# Fitting a minibinder to the helical face of DarP

A greasy leucine stands out among the mostly polar and charged side chains of one helical face of DarP, the dual-action ribosomal maturation protein from Neisseriales. That face is the target of a 64-residue minibinder.

Target sequence: MSDPKQHGQDEPISKSQRKRDVEARQDLGEELVNLSVDTLKKMNLPEDLFQAIRDCKRFTAHGAIKRQKQYIGKLMRDVDPEPIEKHLSVLKGESNEHNAWLHLLERWRERLLTDDAMLPTFLADFPGADVQLLRTLIRNARKEKLENKPPKSSRTLFQAMKEVIPEPGVPKRQNDSEDEEA

Starting binder: QSLTISKLFALAVKIAEELGGDEEDVLEFWEDYDAEEYENLSNEEKIEKLKEEIKKFLEKKKKQ

All structures and binding outcomes here are computed predictions, not measurements. Each step edits the reference, meaning the best design so far. Residues numbered above 100 belong to the target, and the rest to the binder.

## Helices 1 and 2 of the binder

Q: What happens when F9K in helix 1 is paired with E23M in helix 2?

A: Predicted binding is weaker. In the reference, Phe9 rests against Gln132 and that leucine, Leu133, while Glu23 hydrogen-bonds to Gln132. The variant cannot be placed reliably. A charge beside leucine and a lost hydrogen bond are both plausible costs, but this step cannot separate them.

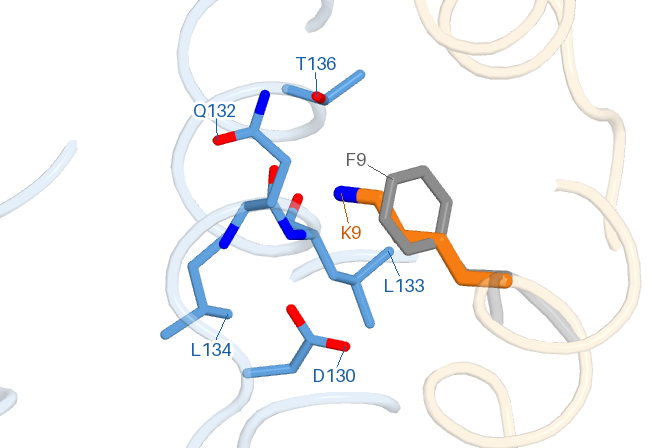
F9K near target Gln132 and Leu133, overlaid on the reference pose, with the old side chain gray, the new one orange and target residues blue. Throughout, dashed lines are the polar contacts of just the one model drawn; the description keeps to bonds found in a majority of the models.

Q: How do two hydrophobic swaps in helix 1, I5M and F9L, fare?

A: The calculation disfavors them and finds no dependable pose. Ile5 ordinarily nestles among Leu133, Thr156, Gln159 and Glu163, sharing Leu133 with Phe9. Methionine is more flexible than isoleucine and leucine is smaller than phenylalanine, so shape may matter here beyond greasiness.

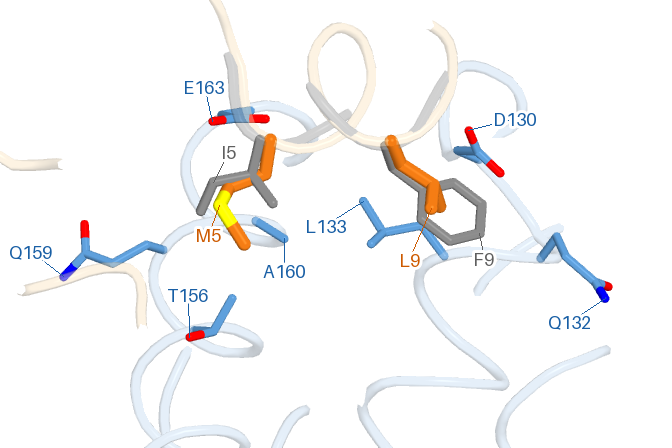
I5M and F9L overlaid on the reference pose, near target Leu133, Thr156 and Gln159.

Q: What does E31D do in helix 2?

A: It lowers predicted affinity. Glu31 lies against Asn140 and forms a salt bridge with Lys143. Aspartate keeps the charge but is a carbon shorter, so it may fall short of the lysine, though the variant's pose is too uncertain to tell.

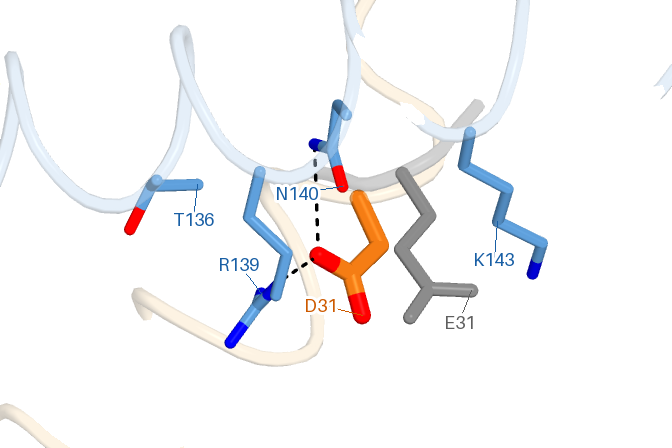
E31D beside target Asn140 and Lys143.

Q: And S6Y, back in helix 1?

A: Predicted binding weakens, and the binder's placement becomes unclear. The small Ser6 hydrogen-bonds to Asp130. Tyrosine also offers a hydroxyl, but at the far end of a bulky ring that probably cannot reproduce the geometry.

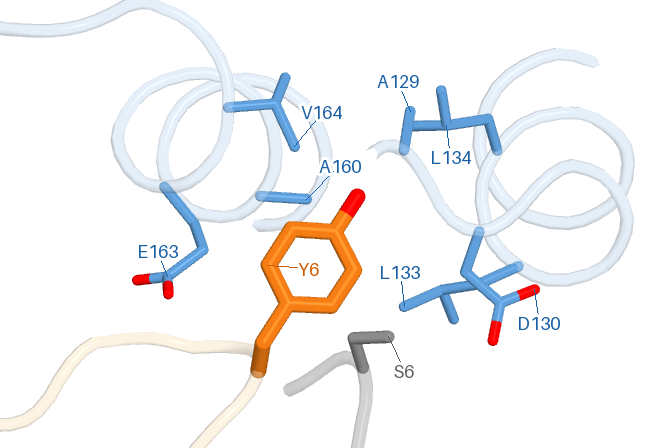
S6Y near target Asp130 and Leu133.

Q: What follows from E23P and E31K, both in helix 2?

A: The pair is disfavored by the calculation, with no trustworthy pose. Proline cannot replace Glu23's hydrogen bond to Gln132 and may disturb the helix, while Lys31 would face Lys143 with a like charge. Either could be responsible.

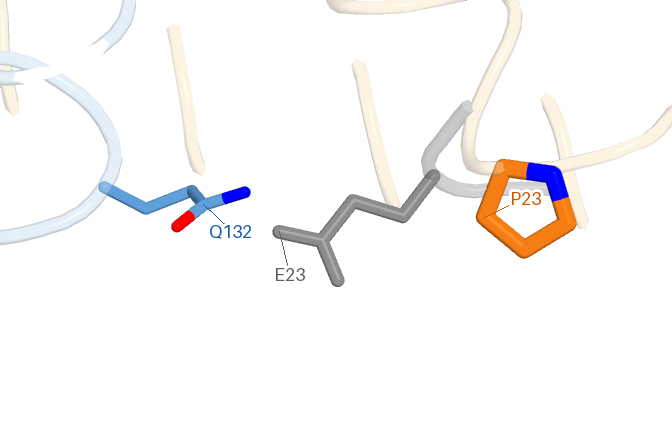
E23P overlaid on the reference pose, beside target Gln132.

Q: How does E23R do by itself?

A: Predicted affinity is lower, so the starting design remains the reference. Arginine reverses the charge and lengthens the side chain that meets Gln132. It may upset that hydrogen bond, but no reliable pose confirms this.

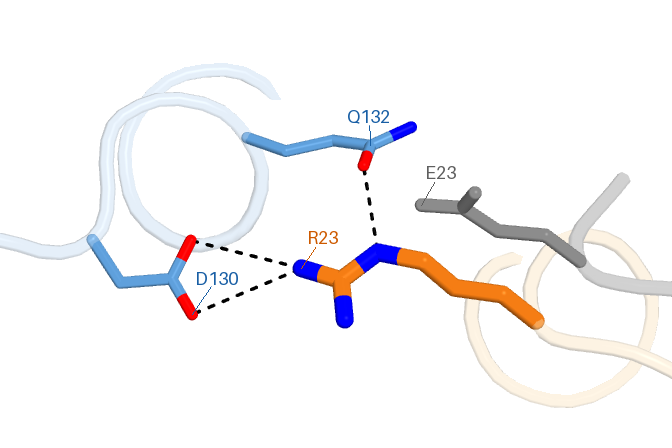
E23R near target Asp130 and Gln132.

## From helix 2 through the loop to helix 3

Q: What comes of K7Q in helix 1 with Y33W in the loop after helix 2?

A: Predicted binding is stronger, and both edits enter the reference. Lys7 only grazes Asn175, and Gln7 has no lasting target contact. Tyr33 leans on Thr156, whereas Trp33 merely brushes Lys152 and Thr156. These contacts do not explain the gain, and neither edit can claim it alone.

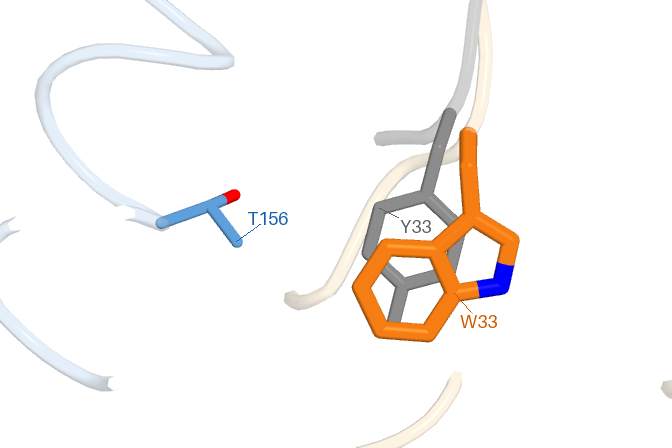
Y33W beside target Thr156.

Q: What is the effect of E36L in helix 3?

A: The calculation favors it, and it is carried forward. Glu36's salt bridge with Arg155 gives way to Leu36 lying against Arg155, Thr156 and Gln159. Elsewhere, Ile5 reaches Ala160 and Glu31 gains a backbone hydrogen bond to Lys152. Polar side chains have nonpolar carbons too, and covering these may be worth more than an exposed ion pair.

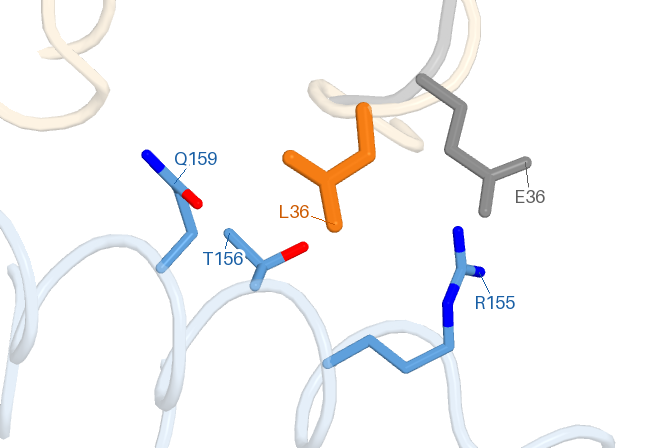
E36L with target Arg155, Thr156 and Gln159.

Q: How does this reference respond to E31R?

A: Predicted binding is far weaker, and no convincing pose emerges. The edit removes Lys143's acidic partner and brings a positive charge toward a patch that also holds Arg139 and Lys152. Together with E31D, this suggests that position 31 needs both negative charge and reach.

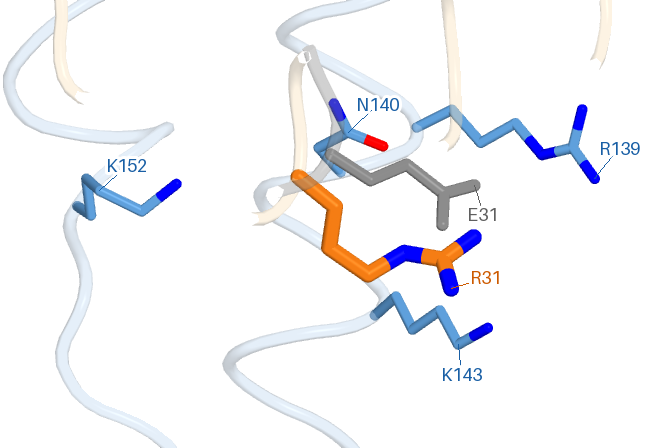
E31R among target Arg139, Asn140, Lys143 and Lys152.

Q: What about L27K in helix 2 with D34E in the loop?

A: Predicted affinity is much lower. In the reference, Leu27 sits against Thr136, while Asp34 touches Lys152 and forms a salt bridge with Arg155. Lysine may be unwelcome near this basic surface, or the longer acid may fit poorly. With the variant's position unresolved, both remain guesses.

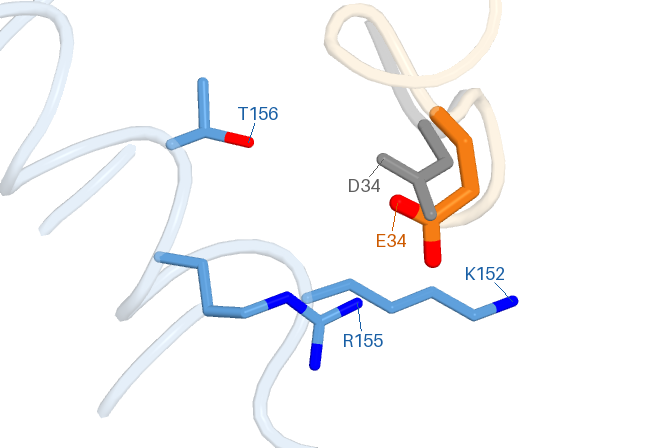
D34E near target Lys152, Arg155 and Thr156.

## Along the target from Asp130 to Lys143

Q: Where does A10R, in helix 1, take the design?

A: To higher predicted affinity, and the edit joins the reference. Ala10 makes no consistent contact with the target, but Arg10 forms a salt bridge with Asp130, the loop residue that Ser6 also engages. Arginine's length and charge probably suit this acidic edge of the site.

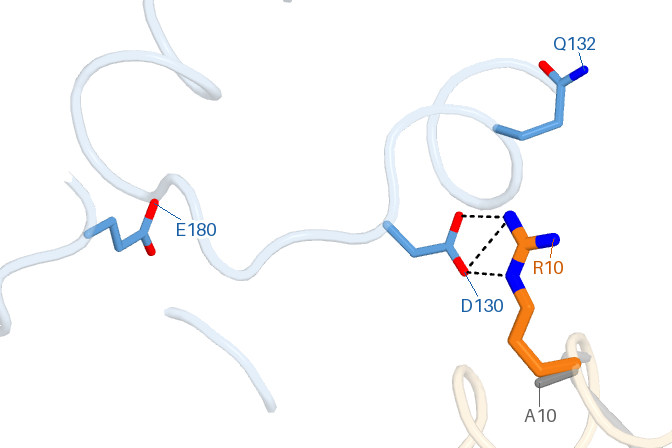
A10R with target Asp130, Gln132 and Glu180.

Q: What do W30F and E31R do as neighbors in helix 2?

A: They are strongly disfavored by the calculation. Trp30 skims Leu133, Thr136, Leu137 and Asn140, while Phe30 settles on Leu133. Arg31 touches Asn140 but replaces the salt bridge to Lys143 with a close approach of like charges. Trp33 gains contact with Thr156 and Asp34 pairs with Arg155, yet Leu36 loses Thr156 and Gln159. Given its effect alone, E31R is the likelier cause.

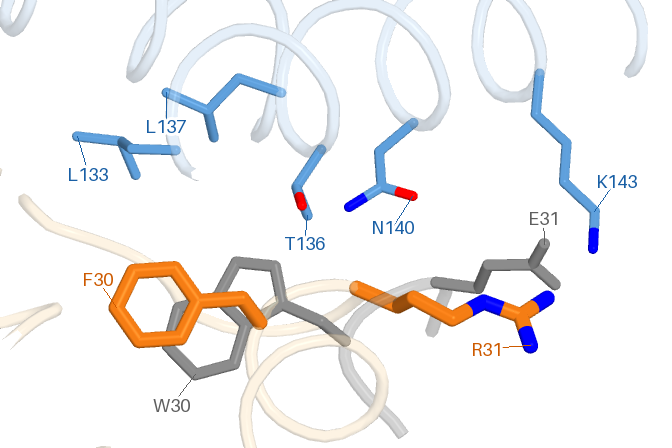
W30F and E31R near target Leu133, Asn140 and Lys143.

Q: What if E31R comes with L27E?

A: Predicted binding is again far weaker, with no settled pose. Leu27 lies against Gln132 and Thr136 in the reference, and glutamate makes that spot charged. Whatever the new acid does, it does not make up for the charge reversal opposite Lys143.

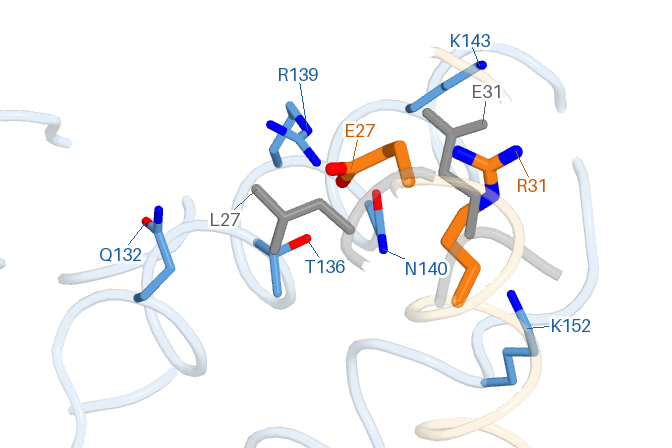
L27E and E31R overlaid on the reference pose, near target Gln132, Thr136 and Lys143.

Q: And E31R with S2P, in the binder's opening loop?

A: Predicted affinity falls sharply, and the binder's position is in doubt. Ser2 has no regular target contact to lose, whereas Glu31 holds Lys143 and Lys152. That points to E31R once more and says little about proline.

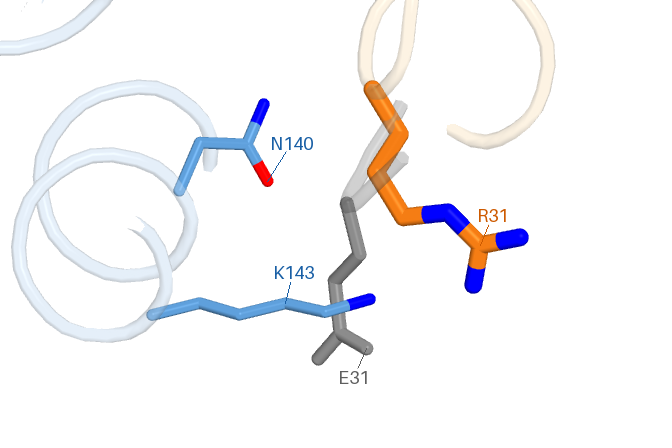
E31R beside target Asn140 and Lys143.

Q: What results from W30F with A35P in helix 3?

A: Predicted binding is stronger, and both edits are kept. Phe30 replaces tryptophan's glancing contacts with packing against Thr136 and a backbone hydrogen bond to Asn140. Pro35, unlike Ala35, rests on Thr156, and it sits at the start of its helix, where proline is often tolerated. Ser6 gains packing against Asp130 and Phe9 against Thr136, while Leu27 leaves Thr136, Leu36 leaves Thr156 and Glu31 loses its backbone bond to Lys152. The interface seems to resettle, and the credit cannot be divided between the edits.

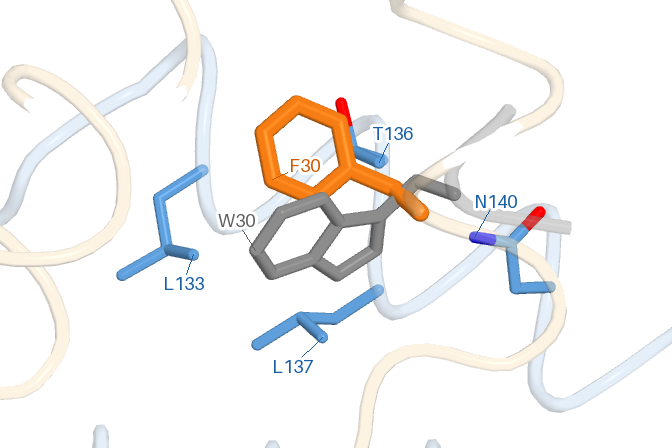
W30F among target Leu133, Thr136, Leu137 and Asn140.

## The whole interface

The best design carries K7Q, A10R, W30F, Y33W, A35P and E36L. Its predicted binding is far stronger than the starting design's, and its interface is modelled with confidence.

Final binder: QSLTISQLFRLAVKIAEELGGDEEDVLEFFEDWDPLEYENLSNEEKIEKLKEEIKKFLEKKKKQ

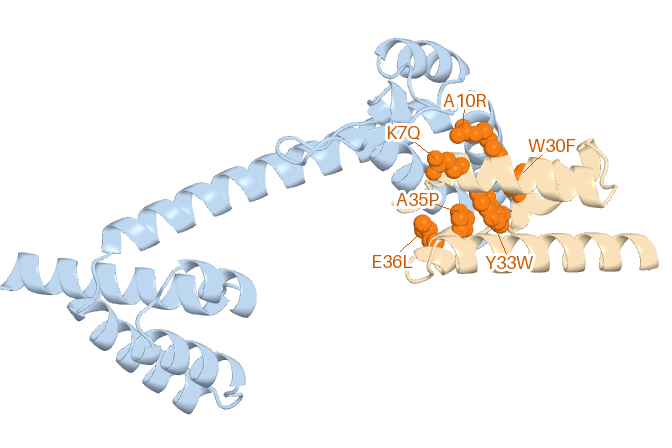
The final complex, with the target pale blue, the binder pale orange and side chains that differ from the start as orange spheres.

What does DarP want from a binder? The predictions favor a hydrophobic center, with Ile5 and Phe9 covering the target's Leu133. Further nonpolar side chains lie on polar target residues: Phe30 on Thr136, Pro35 on Thr156, and Leu36 on Arg155 and Gln159. Thr4 and Asp34 add contacts with Glu163 and Lys152, respectively. Around the edge, the calculation prefers local matches, with a small serine at 6 and an arginine at 10 for Asp130, and a full-length glutamate at 31 for Lys143.

The clearest thing to avoid, by these predictions, is a positive charge at position 31. A shorter acid there, tyrosine at 6 and arginine at 23 are also disfavored. The replacements at 5, 9, 27 and 34 warrant caution too, although each is tested only as part of a pair.